# Mutating a minibinder against a cupin-domain protein

The binder covered a largely helical surface of a Cupin 2 conserved barrel domain-containing protein from Eubacteriales, laying its β-strands and loops across nonpolar side chains bordered by charged ones. All structures and effects on binding described here came from computation rather than experiment.

Target sequence: MEKYYLVKAEDIPQAYNDSGFAMSELLAGTYEGGIRNYKCFLKAGCHVSPELRKEETVLLMFGKGTGYIYSKNEMHNITELSFYAPDFDKEPYTIHAIQDMEFILTVVEMNQWDKELFEASHVRLPFFLQVSDAVKYDQDCKGPHTTSWHILSPKMLGRIMVGVVRAEGEGTTEKGHPKVHQWNYCVGNSDFSLTVDDCPAVNHRAGDWSFIPAGPDHALVAEQGKEVYYVWYEHYTREKDFCIALAKGEEFDGKY

Starting binder: KEFKKIVLDVSDTESINKIIDEKKDKGYKEILNKEGDILIFLDKKEEVVAFFLWNGDKAYIHI

Predicted complex (target, then binder):
């Protein structure tokens, strides 16, 4: 396994079907099972109703474009970086694009243990949140021009946690996360450097997507006048590491 | 490891405490979270040998 993987936006296929929808799996077979990541494109004026999944969390990360999502007589406008998780297979949901949309669709396995924690978390489904409505958090490794938001805690919808970082002329520098895999979805007008351990820095721009396996130190930092804006999400590679983290109150340490 | 699942009413303190005491008697390390709703037992290799979740009127126990 490499220290990191970077998928450049221009390398992701846009193989639209007759309904104006394209979906491609990212880095299939590169990391262990229990989570799968897809890049999706939906043309303006089109709509799609994703496959319903009884036993798996589906998490949508709307990184570009505008539209709305409809389910259960609830409609949510998508006007900025937004997140959605359906109530499993209880009812269909439909994404409607007003402008051309791009999003990540992540599928997370839910074992019985994860289902019990989900029930105890009392998370409301369907879940919907725009970044401007999300709770902010502090981080020891961030500067005064960096903002961080919590989107999902690791007990809510499987052993996955999700957050957002936005910064100008700076970013985050972090010690490696030995218990979690991390993916980064770059959005907005982002143009920053990804540094993993002692590897040469690489450019990570809006629409790019990266995978950092559990372990390596990493930094996501923009030069002055440039932006960091990305979704990070993390998945515990072993159930027992998650249970230990929960019992110690350290379930967010995969990020911190 | 495959865990056996046991679901008990929280009022069945005798059965719950019996399981807890069996793990303590074997010398496993006990960790209870601050909220008091998640309890685990670890062996000397730091592997999880029991997991307890209290939710409402039920205790979900994996041993």
């Amino acid at each position: 396994m490499e220290k990191y993987y970077l998928v450049k936006a221009e390398d992701i296929p846009q193989a639209y079907n007759d309904s104006g929808f394209a979906m491609s799996e990212l880095l299939a077979g590169t990391y262990e099972g229990g989570i799968r990541n897809y890049k999706c494109f939906l043309k303006a004026g089109c709509h799609v109703s994703p496959e319903l999944r009884k036993e798996e969390t589906v998490l949508l990360m709307f990184g570009k474009g505008t539209g709305y999502i409809y389910s259960k007589n609830e409609m949510h406008n998508i006007t900025e970086l937004s997140f959605y998780a359906p109530d499993f297979d209880k009812e269909p949901y439909t994404i409607h694009a007003i402008q051309d949309m791009e999003f990540i669709l992540t599928v997370v396995e839910m074992n019985q243990w994860d289902k019990e924690l989900f029930e105890a978390s009392h998370v409301r489904l369907p879940f919907f949140l725009q970044v401007s409505d999300a709770v902010k958090y502090d981080q020891d490794c961030k500067g005064p021009h960096t903002t961080s938001w919590h989107i999902l805690s690791p007990k809510m919808l499987g052993r996955i946690m999700v957050g957002v970082v936005r910064a100008e002329g700076e970013g985050t520098t972090e010690k490696g996360h030995p218990k979690v895999h991390q993916w980064n979805y770059c959005v907005g007008n982002s143009d920053f450097s990804l540094t993993v351990d002692d590897c040469p820095a690489v450019n990570h721009r809006a629409g790019d997507w990266s995978f950092i396996p559990a372990g390596p130190d990493h930094a996501l930092v923009a030069e002055q006048g440039k932006e960091v804006y990305y979704v990070w999400y993390e998945h515990y590679t072993r159930e027992k590491d998650f249970c230990i983290a929960l019992a110690k109150g350290e379930e967010f340490d995969g990020k911190y | 490891k495959e865990f056996k699942k046991i679901v008990l009413d929280v009022s069945d303190t005798e059965s719950i405490n019996k399981i807890i005491d069996e793990k303590k008697d074997k010398g496993y390390k006990e960790i209870l979270n601050k909220e008091g709703d998640i309890l685990i037992f670890l062996d000397k290799k730091e592997e999880v040998v029991a997991f307890f979740l209290w939710n409402g009127d039920k205790a979900y126990i994996h041993i």

The surface comprised two stretches of the target, Q112 to H122 and R238 to K248. Throughout, residues numbered above 100 are the target's, and all others belong to the 63-residue binder.

## Trial 1. I38L

Binder I38, on the third strand, rested against target L246 and A247. Applied to the starting design, I38L was predicted to disfavor binding and was dropped. No reliable pose emerged; leucine's different branching may have suited the site less well.

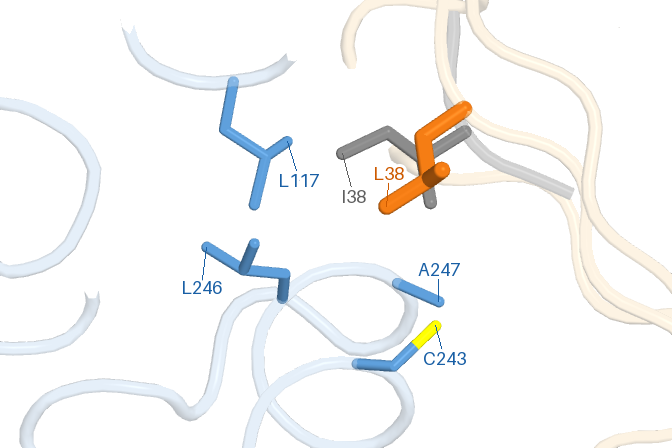
I38L beside target L246 and A247, with the old side chain gray, the new one orange and target residues blue. Throughout, dashed lines are the polar contacts of just the one model drawn; the text goes by what most predictions agree on, which may be fewer bonds.

## Trial 2. K5Y and E46Y

K5, on the first strand, touched Q112 and formed a salt bridge with E116, while loop residue E46 grazed I244. With K5Y and E46Y, predicted affinity fell, and both were discarded. The complex could not be modelled confidently, leaving neither tyrosine individually to blame.

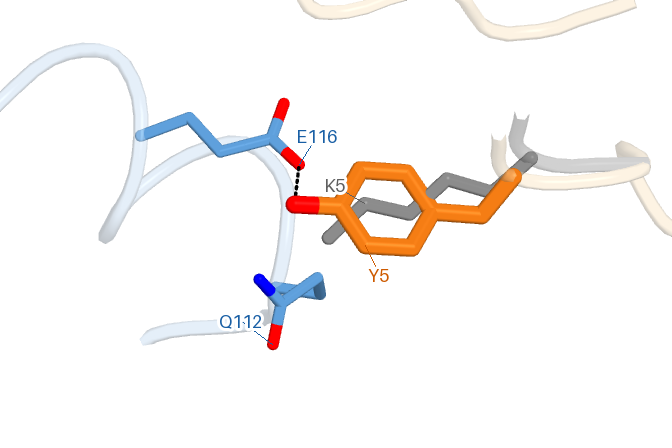
K5Y near target Q112 and E116.

## Trial 3. I38M and N55V

I38 lay against L246 and A247, and N55, on the fourth strand, against A120. According to the model, I38M with N55V decreased binding, so neither was kept. The pose was uncertain, although a second setback involving position 38 hinted at a preference for isoleucine.

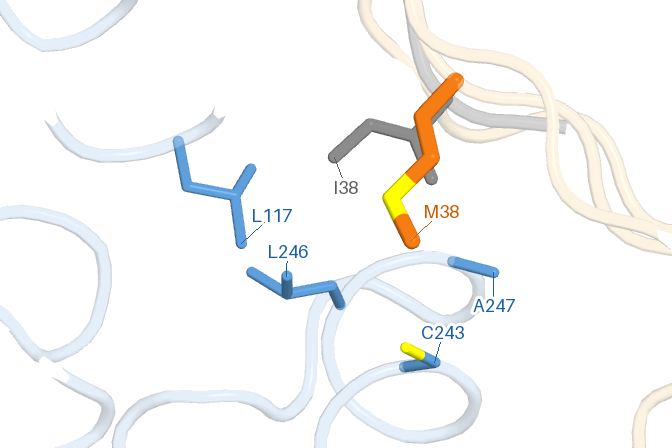
I38M near target L246 and A247.

## Trial 4. K5A and L53V

K5 paired with E116, which fourth-strand L53 also touched, along with L117. In our screen, K5A with L53V was predicted to weaken binding greatly and was rejected. No dependable pose was found; shortening both side chains plausibly left E116 without a partner or cover.

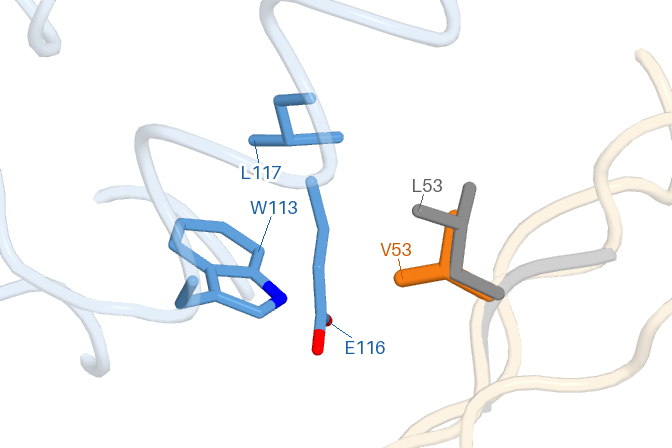
L53V near target W113, E116 and L117.

## Trial 5. K5H

K5 still made its contact with Q112 and its salt bridge to E116. As a result of K5H, predicted affinity was gained, giving a new best design so far. Histidine packed against both residues and hydrogen-bonded to E116, suggesting that a close polar fit could outweigh a salt bridge.

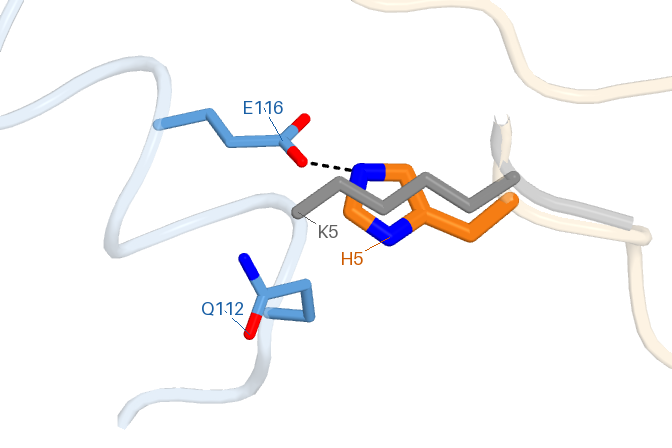
K5H with target Q112 and E116.

## Trial 6. K1M

The N-terminal K1 only brushed target K240. Applied to the best design so far, K1M favored binding in the model and was carried forward. Methionine lay against W113, E239 and C243, and a backbone hydrogen bond formed with E239. A flexible nonpolar chain probably suited this patch better than a positive charge near K240.

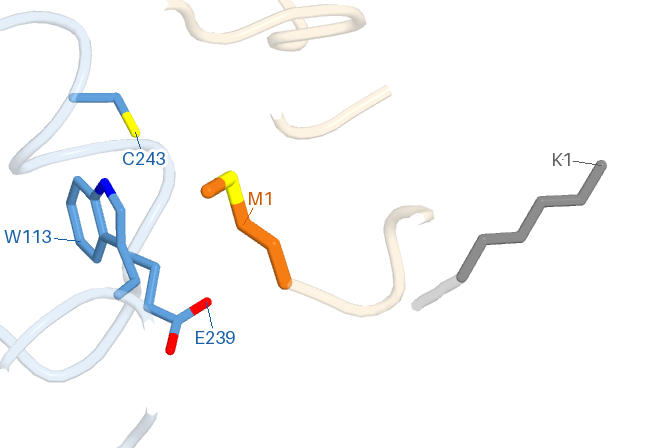
K1M with target W113, E239 and C243, the old binder laid onto the new pose.

## Trial 7. L53E and Y60R

L53 covered E116, L117 and A120, and fifth-strand Y60 leaned on E116. With L53E and Y60R, computed affinity fell sharply, and the pair was abandoned. The binder could not be placed reliably. A carboxylate beside E116 and L117 would likely be unwelcome, although the arginine may also have contributed.

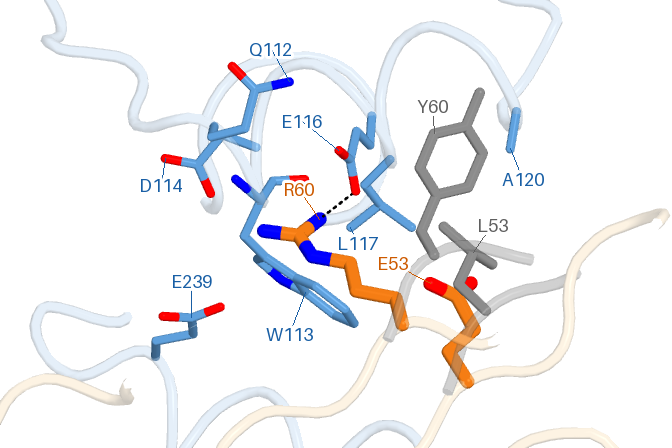
L53E and Y60R near target E116, L117 and A120.

## Trial 8. N55M

N55 touched A120. According to the model, N55M greatly decreased binding, so asparagine stayed. Without a trustworthy pose the cause remained open, but this edge of the site may have needed a compact polar residue.

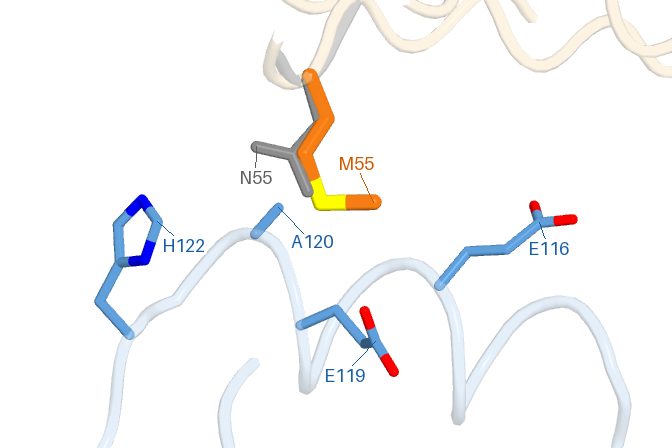
N55M near target E119, A120 and H122.

## Trial 9. N33W

Loop residue N33 sat against A247, with which it had shared a backbone hydrogen bond in the starting design. N33W was predicted to weaken binding severely and was not retained. No convincing pose resulted, perhaps because the indole was too bulky for so close an approach.

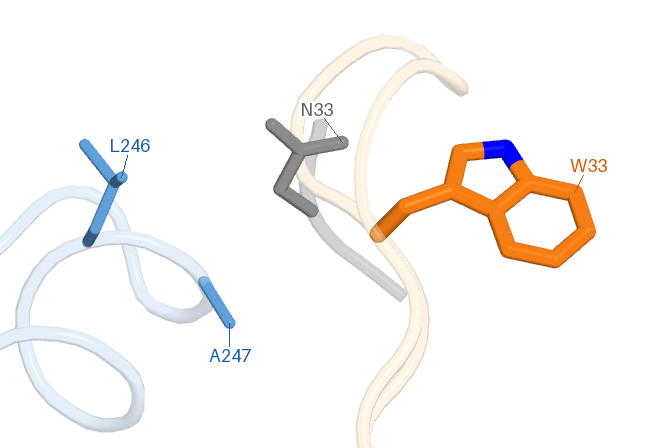
N33W near target L246 and A247.

## Trial 10. I40V and H62N

Third-strand I40 met I244 and A247, while fifth-strand H62 touched W113 and hydrogen-bonded to E116. After I40V and H62N, much predicted affinity was lost, and both were set aside. Valine contacted C243 and A247 but not I244; asparagine hydrogen-bonded to both W113 and E116. F3 gained contact with W113, while M1 lost that contact and its bond to E239. Poorer packing may have outweighed the new hydrogen bond.

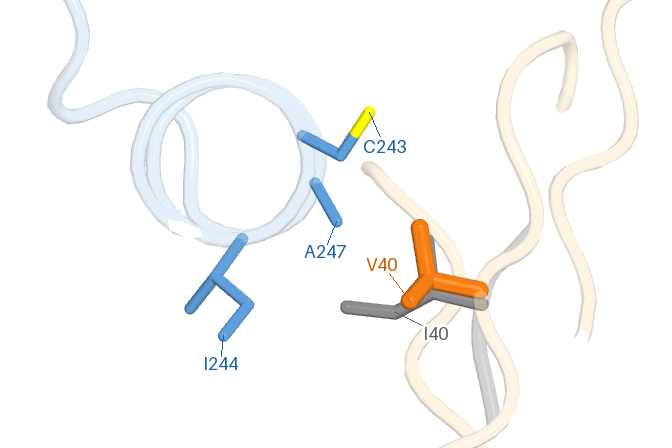
I40V with target C243, I244 and A247.

## Trial 11. M1Y and Y60R

M1 lay against W113, E239 and C243, and Y60 against E116. Applied together, M1Y and Y60R strongly disfavored modelled binding and were dropped. Tyrosine merely skimmed K240, whereas arginine kept the E116 contact and added a salt bridge to E119. Losing methionine's contacts was a plausible cause, but was not tested separately.

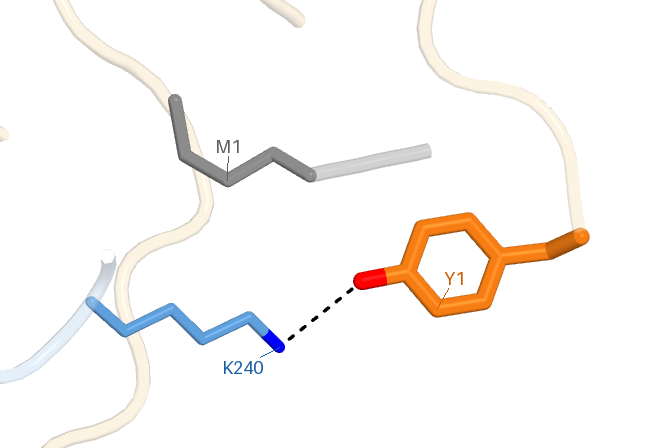
M1Y near target K240, the old binder laid onto the new pose.

## Trial 12. E47Y

Loop residue E47 formed salt bridges with R238 and K240. With E47Y, predicted affinity fell steeply, so glutamate remained. No confident structure showed whether the lost charge or the added bulk mattered more.

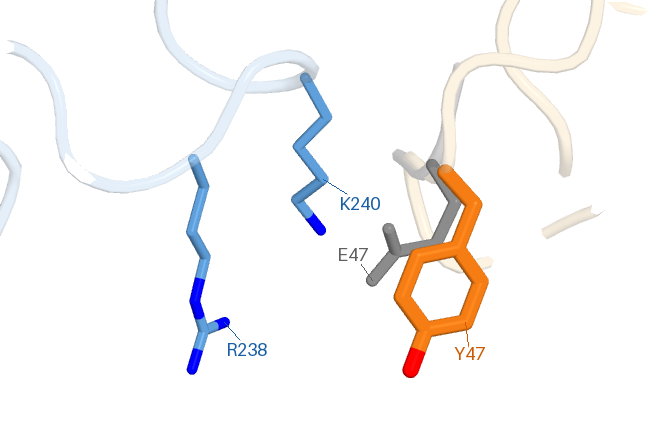
E47Y near target R238 and K240.

## Trial 13. E47D

E47D shortened the side chain bridging R238 and K240. According to the model, it left binding essentially unaffected, and it was not adopted. Aspartate formed neither bridge and scarcely reached K240. The bridges therefore seemed dispensable, and tyrosine had more likely suffered from its bulk or from removing the charge altogether.

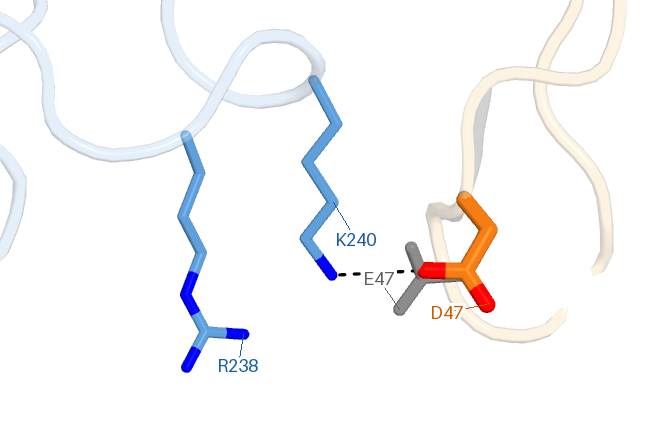
E47D near target R238 and K240.

## Trial 14. L42K

L42, on the third strand, rested on I244. In our screen, L42K was predicted to leave binding about unchanged, and leucine was retained. Lysine made no stable contact with the target, but the binder also adopted a different pose, so this was weak evidence that L42 was dispensable.

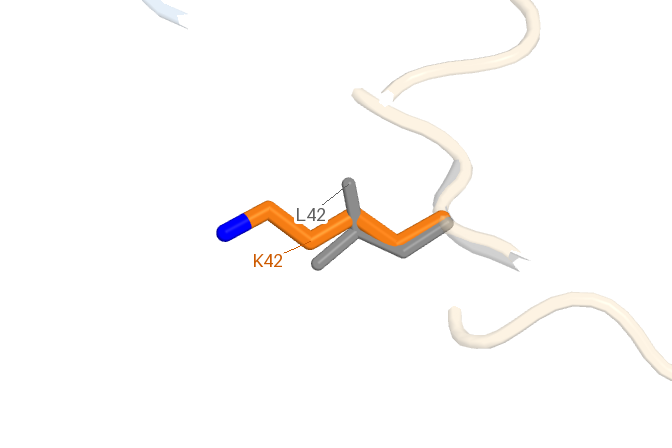
L42K, with the old binder laid onto the new pose and no target residue close enough to draw.

## Trial 15. I31D

Second-strand I31 contacted A247. As a result of I31D, considerable predicted affinity was lost, and the mutation was rejected. Aspartate hardly reached A247 or K248; elsewhere, F3 met K240 and E47 lost its bridge to that lysine. Nonpolar cover of A247 apparently mattered more than an acid near K248.

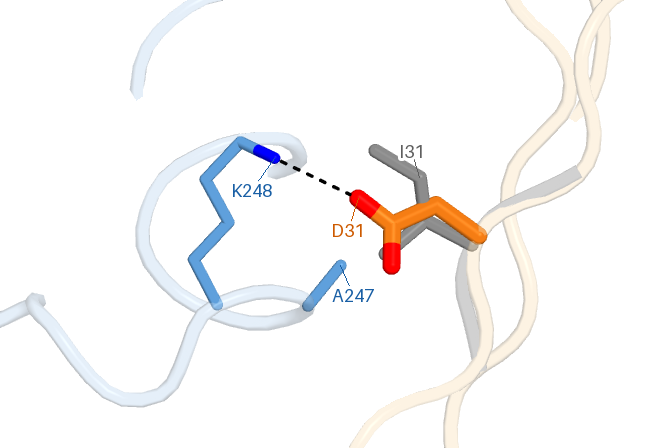
I31D near target A247 and K248.

## Trial 16. H5R and F51R

H5 touched Q112 and hydrogen-bonded to E116, while fourth-strand F51 lay against W113 and C243. Applied to the best design so far, H5R with F51R favored predicted binding, and both were carried forward. R5 kept Q112 and formed a salt bridge with E116; R51 preserved phenylalanine's contacts and added a bridge to E239.

Nearby, L53 gained W113 and V48 lost I244, while M1 gained K240 but gave up W113 and its backbone bond to E239. Arginine's ability to pack while pairing with an acid probably helped, though neither mutation could be credited alone.

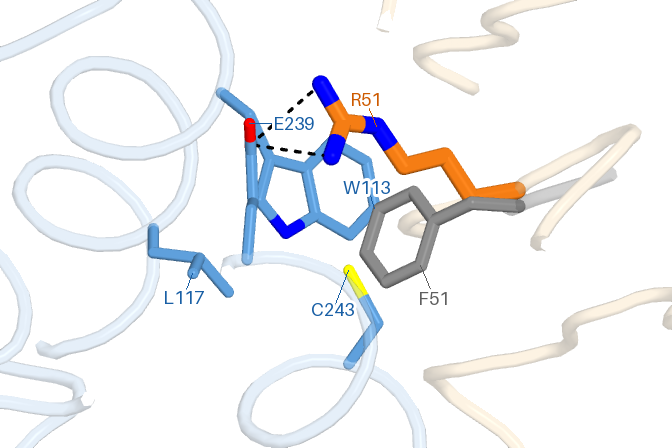
F51R with target W113, E239 and C243.

## Trial 17. I40V and R51L

I40 met I244 and A247, and R51 touched W113 and C243 while bridging to E239. With I40V and R51L, computed affinity fell markedly, and both were discarded. Valine retained only A247, leucine kept the packing without the bridge, and M1 lost K240. Either mutation could have been responsible, although both trials containing I40V lost its I244 contact and fared poorly.

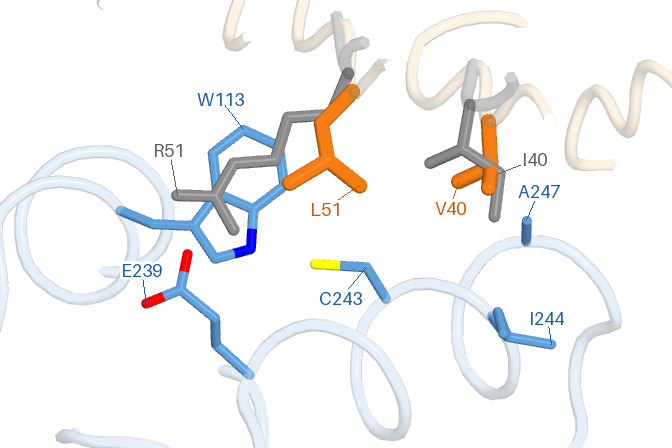
R51L and I40V with target W113, E239, C243, I244 and A247.

## What the target favored

The best design overall came from trial 16 and differed from the start by K1M, K5R and F51R. It had a confidently modelled interface and was predicted to bind far better than the starting design.

Final binder: MEFKRIVLDVSDTESINKIIDEKKDKGYKEILNKEGDILIFLDKKEEVVARFLWNGDKAYIHI

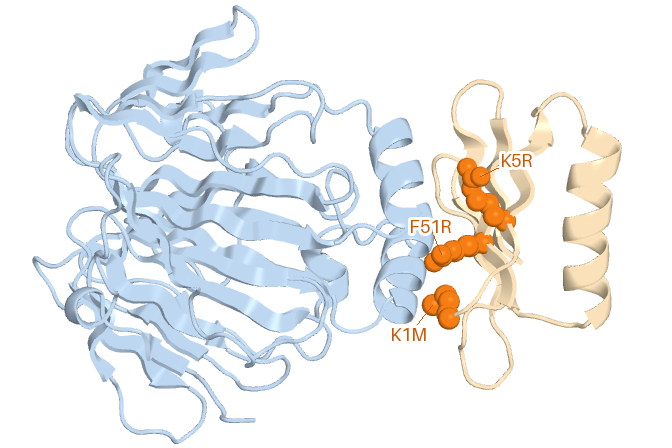
The final complex, with the target pale blue, the binder pale orange and side chains differing from the start as orange spheres.

The predictions favored nonpolar cover of target I244, L246 and A247 by binder I31, I38 and I40, and of W113, L117 and A120 by L53. Around this core, they favored methionine at position 1 and side chains that both packed and made polar bonds: histidine or arginine at 5, facing E116, and arginine at 51, facing E239, the two arginines having been tested only together. Y60 and H62 completed the contacts with E116, and position 47 accepted either acid.

The predictions argued against larger replacements for N33, N55 or E47, against leucine at 38, and against aspartate at 31. Less certainly, because these mutations came in pairs, they disfavored shortening I40 or L53, an acid at 53, and arginine at 60.